Mutating a minibinder against a bacterial peptidase M15A domain

The target is a bacterial peptidase M15A C-terminal domain-containing protein.

Target sequence: MERLNKINDIDIAPHFKLSEFACPCCKRVMLHPLLLKKLVEFRAIIKKPIYITSGYRCSEYNQKVGGIKSSYHLLGLAADIQVEGVSALDLLEYAEMINFAGIGFYEKKNFLHLDVRPTKLARWRG

Starting binder: MKKKKIKVKDASVAKKILQKIIDNMRPFFVEMGEFVYVFEVEEDSEDYEEIIAIVEEDELEEE

Computed backbone of the complex, before any changes:
Amino acid sequence: MERLNKINDIDIAPHFKLSEFACPCCKRVMLHPLLLKKLVEFRAIIKKPIYITSGYRCSEYNQKVGGIKSSYHLLGLAADIQVEGVSALDLLEYAEMINFAGIGFYEKKNFLHLDVRPTKLARWRG
Amino acid sequence: MKKKKIKVKDASVAKKILQKIIDNMRPFFVEMGEFVYVFEVEEDSEDYEEIIAIVEEDELEEE
């Protein structure tokens, strides 16, 4: 009986694996290291595992989930995250300290959108 | 210039490649398969040269 291995995975930084950033549709990853660096800093401050609910999105998947055409998820510059047992409101303070360029606060769904956009800082409520 | 796809079957080699690109603060694009990683890079880029060098070095150290 041949064993089916899980997706080959690689630790790309402390507490972060390559697969966590993959588009679920195509298994591709586009990632800018600045996003990764800031997530590592974020993880170090909150001292709890970060769950990446959405990383890179290919164009097909972005459309399927209702993402806008200019989404930074398409460029590997954004991640949506949660931390079990920590409200998105509490996480927001830490995200501001790390100075992510884009921060979207989604209180009802209890997650943050974090990005390293090259433009002016952006803050919004979802 | 055209993009090249470089197929890497060894996770440790793929990790060396990723670490090098990450250390250089450059974005990367990679497709994850069950037993393979396919890097997509510009043919004339520093990333292409660095990936090829890592792959070739690993082949010489195979043992």

Nothing here was measured: all structures and all effects on binding are computed predictions.

With Leu18→Val, Ile21→Tyr and Glu40→Asp, is the binder predicted to hold the target more firmly? Result: Yes, more firmly. In the binder's first helix, Val18 keeps the old contact with target Ile10 and trades target Leu18 for Ile12, staying among hydrophobic partners. Tyr21 only grazes the target and Asp40 has no steady contact, so Val18 is a plausible but unproven source of the gain. This becomes the best design so far.

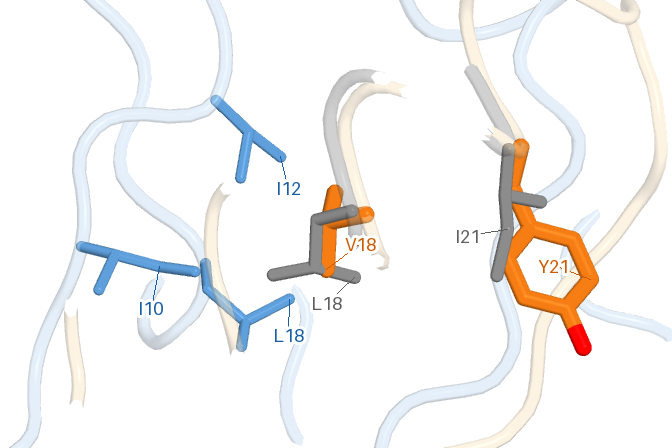
Leu18→Val and Ile21→Tyr, with old side chains in gray, new ones in orange, and target Ile10, Ile12 and Leu18 in blue. These views use one predicted model apiece and draw its polar contacts as dashes; the text follows the consensus of the predictions, so the two can differ.

How do Glu31→Trp, Met32→Lys and Glu34→Arg look for binding? Result: Very poor; predicted binding deteriorates sharply. On the binder's second strand, Trp31 cannot form the salt bridge that Glu31 made with target Arg28. Met32 lay against target Asp9, Leu18, Ser19 and Val29, with a backbone hydrogen bond to Lys27, whereas Lys32 contacts only Asn8. Either loss could be costly. Loop position 34 is peripheral before and after.

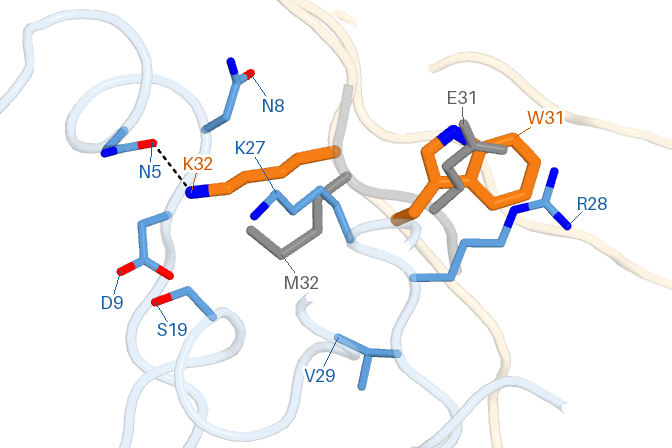
Met32→Lys and Glu31→Trp near target Asn8, Asp9, Ser19, Lys27, Arg28 and Val29.

Do Tyr21→Leu and Pro27→Tyr make the modelled association less stable? Result: Yes, it becomes less stable. Binder Pro27 rested on target His32. Tyr27 also reaches target Met30, Leu31 and Leu77 and hydrogen-bonds to the backbone of Leu75, while binder Leu21 stays marginal. The extra contacts do not explain the decline, though proline's rigidity may help shape this loop.

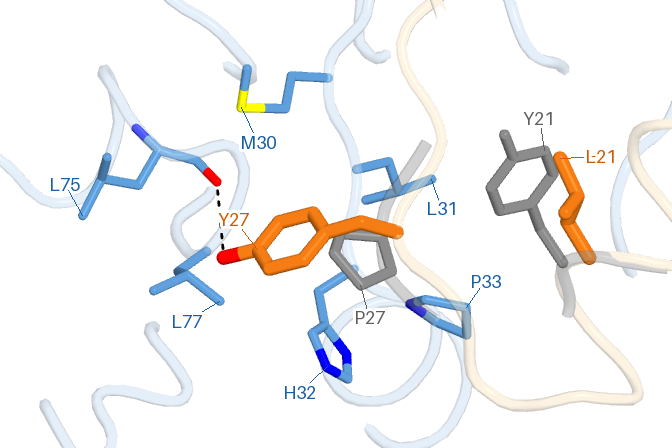
Pro27→Tyr and Tyr21→Leu with target Met30, Leu31, His32, Pro33, Leu75 and Leu77.

Do Tyr21→Ser and Glu31→Asp improve predicted binding? Result: No, they make it worse. Binder Asp31 keeps the salt bridge to target Arg28, but the binder shifts, taking its Val18 off target Ile12 and its Met32 off target Asp9 and Leu18. A shorter acid may pull the strand out of place, although Ser21, which hardly contacts the target, cannot be ruled out.

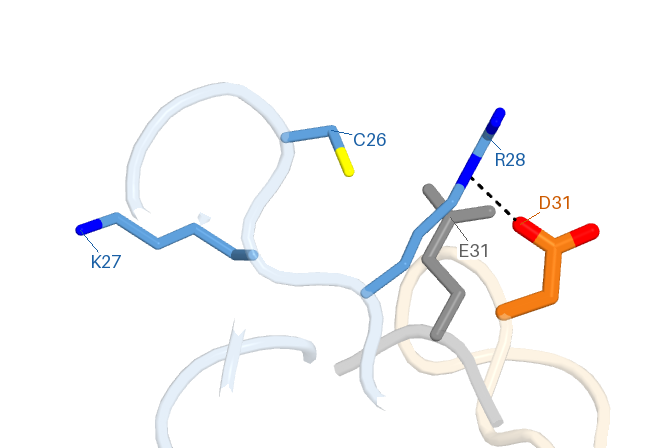
Glu31→Asp beside target Cys26, Lys27 and Arg28.

Would Lys15→Glu, Ile22→Gly and Phe28→Leu give a firmer hold in the model? Result: No, a far weaker one, with no reliable placement of the binder. Binder Lys15 had touched target Ile10, and Ile22 had met target Ile12 and Leu36. Binder Phe28 had lain against target Leu18 and Leu31, with a backbone hydrogen bond to the latter. Hydrophobic bulk disappears in two places, and glycine may also loosen the helix.

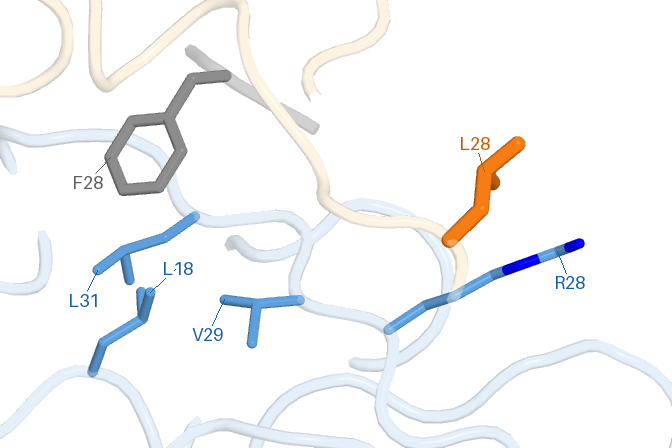
Phe28→Leu, overlaid on the earlier design's pose, with target Leu18, Arg28, Val29 and Leu31.

What is the binding outlook for Phe28→Trp and Phe35→Ile? Result: Very poor; predicted binding falls steeply, and the binder again has no dependable position. Tryptophan may be too large for the spot binder Phe28 fills against target Leu18 and Leu31. Binder Phe35, which touched target Ile7, changes too, so the blame cannot be assigned.

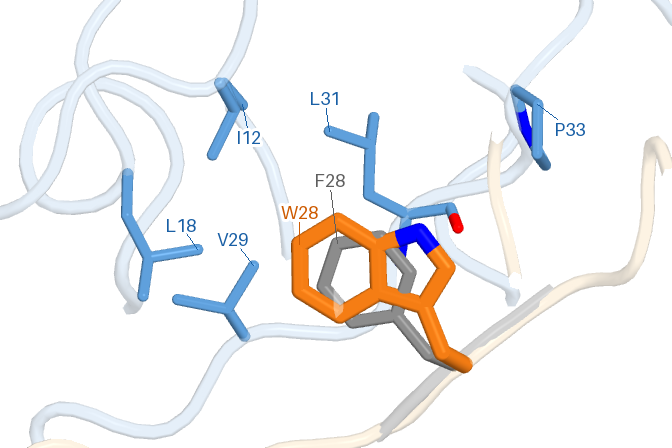
Phe28→Trp with target Ile12, Leu18, Val29, Leu31 and Pro33.

Are Phe29→Val and Tyr37→Phe expected to destabilize the association? Result: No, it becomes more stable. On the binder's third strand, Phe37 gives up tyrosine's hydrogen bond to the backbone of target Asn8 but adds Asp9 and Ile10 to its contacts with Asn8 and Leu18. Losing the hydroxyl may let the ring settle better. Binder Val29 keeps only target Met30 of phenylalanine's partners, and the salt bridge to target Arg28 passes from binder Glu31 to Asp40. Both mutations join the best design so far.

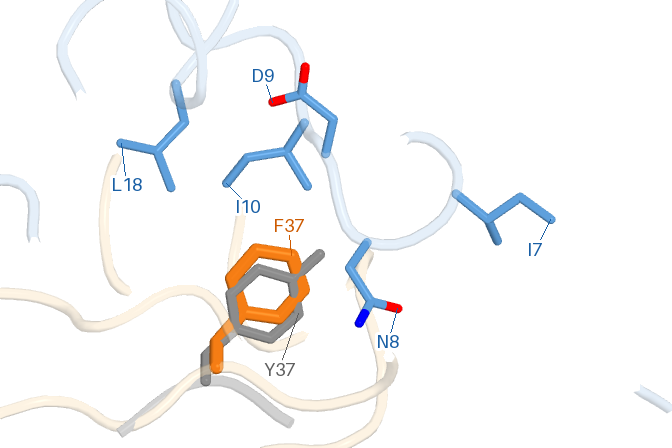
Tyr37→Phe among target Ile7, Asn8, Asp9, Ile10 and Leu18.

Do Ala14→Val and Phe35→Met improve binding in the model? Result: No, binding gets worse. Binder Val14 presses on target Ile10, which alanine only brushed, while binder Phe37 loses target Ile10 and Asp9. The larger helix residue may be crowding out the ring. Binder Met35, like the phenylalanine before it, only skims target Asn8.

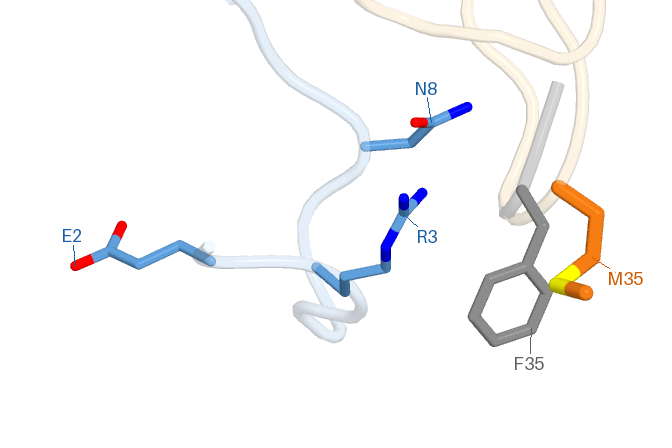
Phe35→Met near target Glu2, Arg3 and Asn8.

Would a binder carrying Val30→Ala, Met32→Gln and Phe37→Tyr be predicted to grip more tightly? Result: No, much less tightly. Binder Ala30 keeps its backbone hydrogen bond to target Val29 but no longer reaches target Leu18. Binder Gln32 retains only target Ser19, losing the backbone bond to Lys27, and binder Tyr37 retains only target Ile10. All three abandon target Leu18, which suggests that covering it matters.

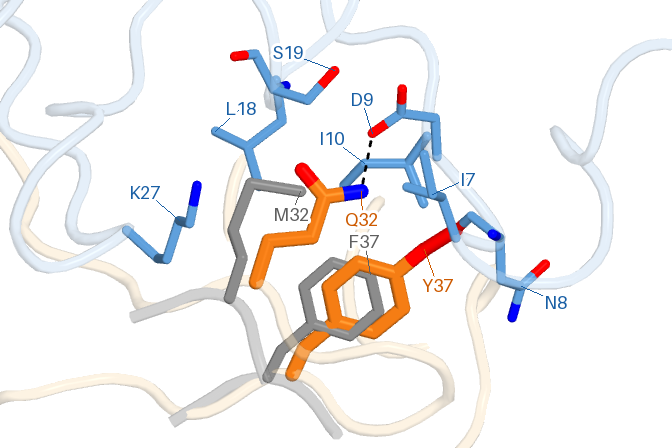
Met32→Gln and Phe37→Tyr with target Asn8, Asp9, Ile10, Leu18, Ser19 and Lys27.

How do Val29→His and Glu34→Gly look for binding? Result: Poor; computed binding deteriorates. Binder His29 touches target Met30 just as valine did, and binder Gly34 gains a backbone hydrogen bond to target Asn8. These contacts leave the drop unexplained, although valine generally suits a strand better than histidine does.

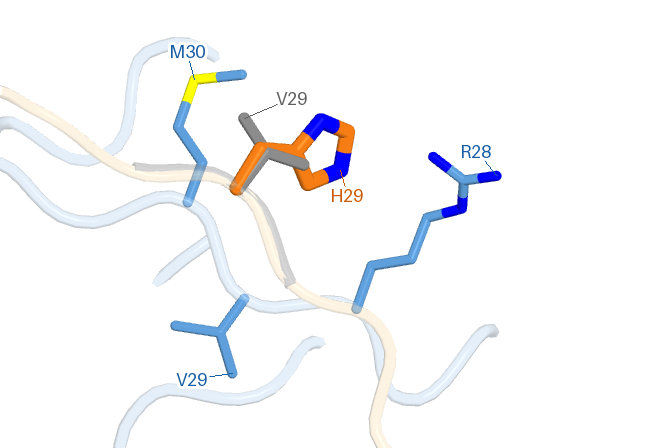
Val29→His beside target Arg28, Val29 and Met30.

Do Lys3→Ile and Met32→Ile make the predicted complex less stable? Result: No, it becomes more stable. Binder Ile32 keeps target Leu18, Ser19 and the backbone bond to Lys27, exchanging Asp9 and Val29 for Asn8. Binder Glu31 also regains its salt bridge to target Arg28. A branched, strand-favoring hydrophobic residue may steady this stretch, though binder Ile3, with no steady target contact, could help indirectly. Both are kept in the best design so far.

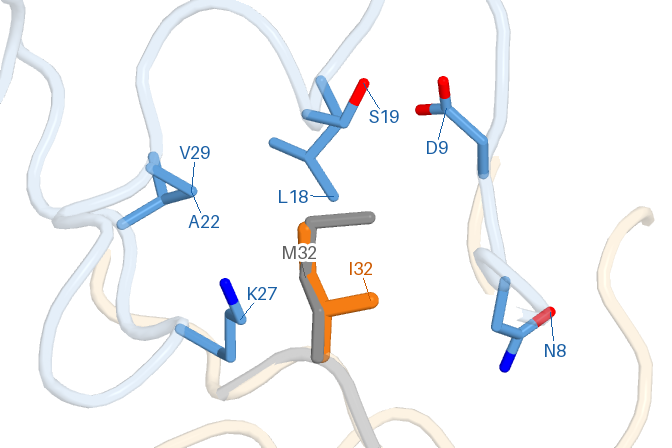
Met32→Ile with target Asn8, Asp9, Leu18, Ser19, Lys27 and Val29.

Do Met25→Ala, Glu34→Ser and Phe35→Arg improve expected binding? Result: No, they are roughly neutral and are not kept. Binder Met25 covered target His32, Pro33 and Leu34, while Ala25 merely brushes the first two, so that packing seems dispensable. Binder positions 34 and 35 remain at the fringe, near target Asn8.

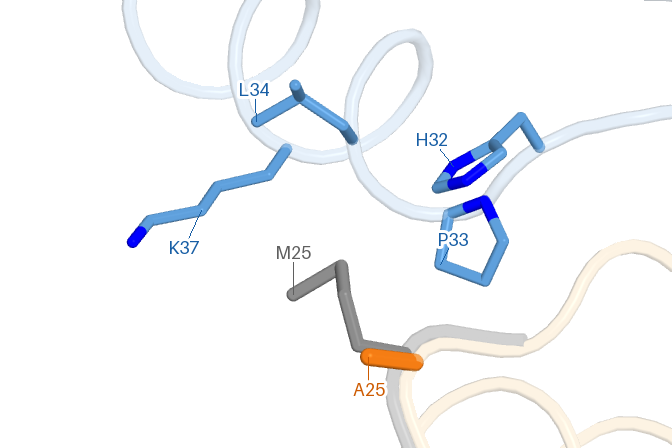
Met25→Ala near target His32, Pro33, Leu34 and Lys37.

With Gly33→Ser and Phe35→Asn, would the modelled hold be firmer? Result: No, about as firm as before, and neither is carried forward. Binder Ser33 loses glycine's backbone hydrogen bond to target Asn8, and binder Asn35 stays marginal. This loop appears to tolerate polar substitutions.

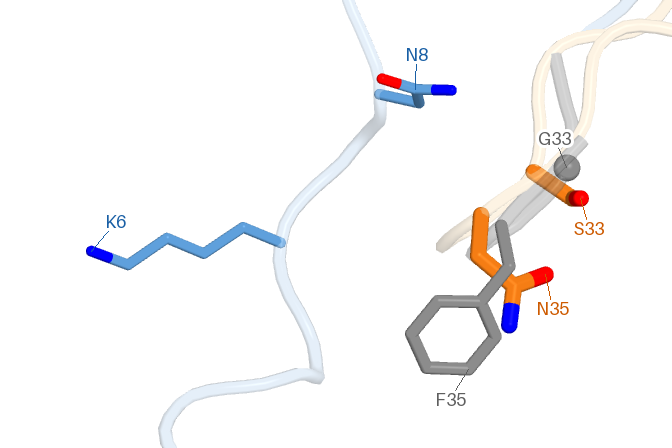
Gly33→Ser and Phe35→Asn beside target Lys6 and Asn8.

What is the outlook for Phe28→Glu and Glu31→Arg? Result: Very poor; predicted binding deteriorates greatly, and the binder's placement becomes uncertain. On the old pose, binder Glu28 would put a charge against target Leu18 and Leu31, and binder Arg31 would face target Arg28 with a like charge. Either mismatch could be responsible.

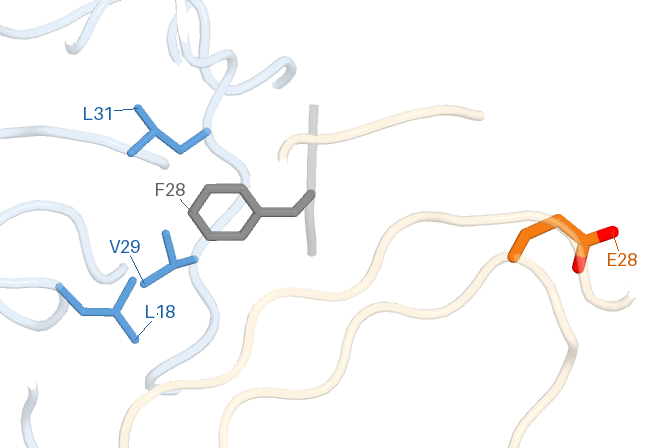
Phe28→Glu, overlaid on the earlier design's pose, with target Leu18, Val29 and Leu31.

Do Lys15→Arg and Asp40→Asn destabilize the computed association? Result: No, stability is about the same, and the best design so far stands. Binder Arg15 skims target Ile10 and Asp11 as lysine did. Binder Asn40 loses the salt bridge to target Arg28, which may matter little while binder Glu31 supplies another.

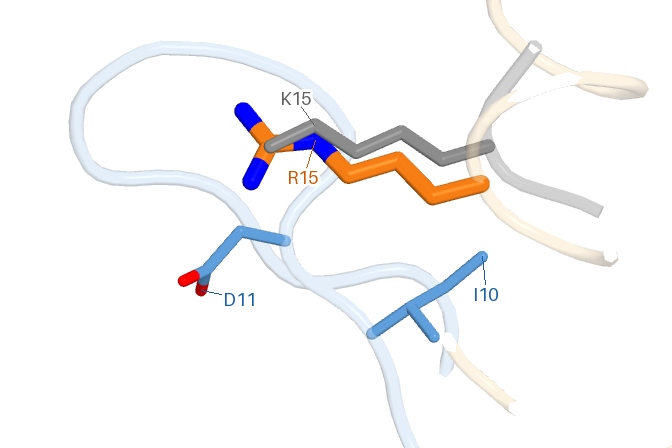
Lys15→Arg near target Ile10 and Asp11.

Do Ala14→Val, Val18→Ile and Ile32→Gln improve predicted binding? Result: No, they make it far worse. Binder Gln32 touches only target Lys27, losing Asn8, Leu18, Ser19 and the backbone bond. In the binder's helix, Ile18 moves from target Ile12 to Leu18, and Val14 meets target Ile7 and Ile10. Binder Phe37 again loses target Ile10, consistent with crowding by Val14.

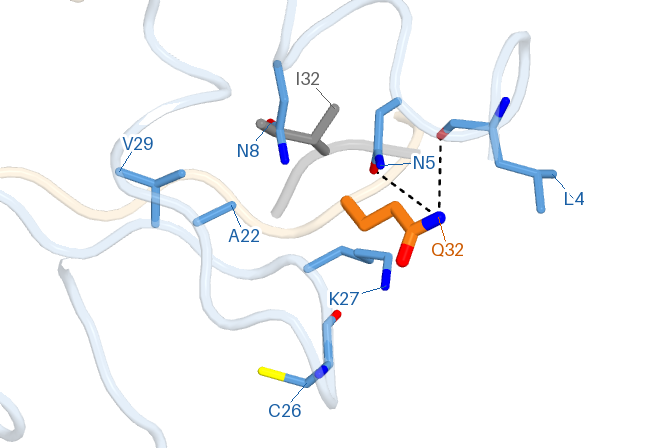
Ile32→Gln with target Asn8, Ala22, Cys26, Lys27 and Val29.

Would Pro27→Ile and Glu31→Lys give a firmer predicted grip? Result: No, a much weaker one, with no trustworthy binding position. The binder loses the proline that sat on target His32, and its acidic partner for target Arg28 turns positive. Repulsion is a plausible cause, but a change in the loop's shape could contribute.

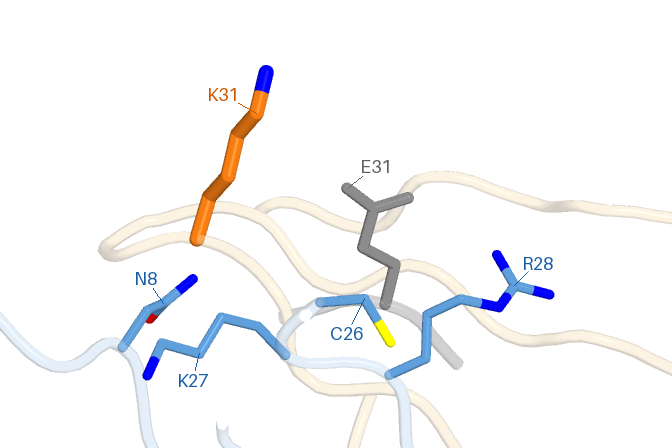
Glu31→Lys, overlaid on the earlier design's pose, with target Asn8, Cys26, Lys27 and Arg28.

The best design overall carries Lys3→Ile, Leu18→Val, Ile21→Tyr, Phe29→Val, Met32→Ile, Tyr37→Phe and Glu40→Asp. It is predicted to bind far better than the starting binder, with a confidently modelled interface.

Final binder: MKIKKIKVKDASVAKKIVQKYIDNMRPFVVEIGEFVFVFDVEEDSEDYEEIIAIVEEDELEEE

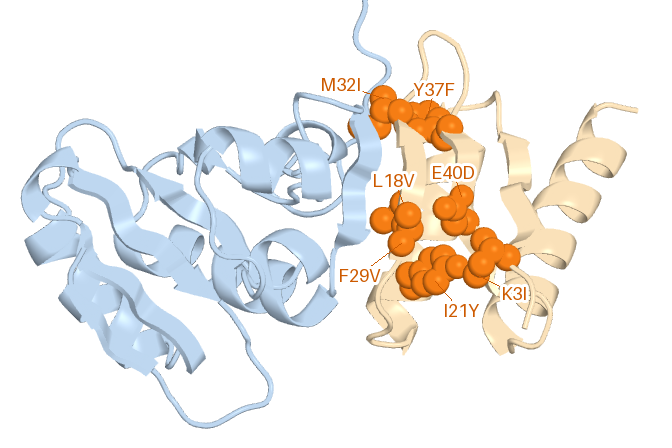
The final complex, with the target pale blue, the binder pale orange and side chains that differ from the start as orange spheres.

So what does this target want? Every mutant changed several residues, so preferences at single positions are inferences. The predictions favor a binder strand whose residues 28, 30 and 32 hydrogen-bond to the backbone of target Leu31, Val29 and Lys27. Binder Phe28, Val30 and Ile32, joined by Phe37, cover target Leu18 with hydrophobic side chains. Binder Val18 and Ile22 extend that packing to target Ile12 and Leu36, while Glu31 offers an acid to target Arg28.

The predictions also favor keeping binder Pro27, a small residue at 14 and valine at 29. They argue against replacing binder Phe28, putting a polar or charged side chain at 32, or placing a positive charge at 31. Binder positions 25, 33 to 35 and 40 look more forgiving, and extra contacts alone are no guarantee of better predicted binding.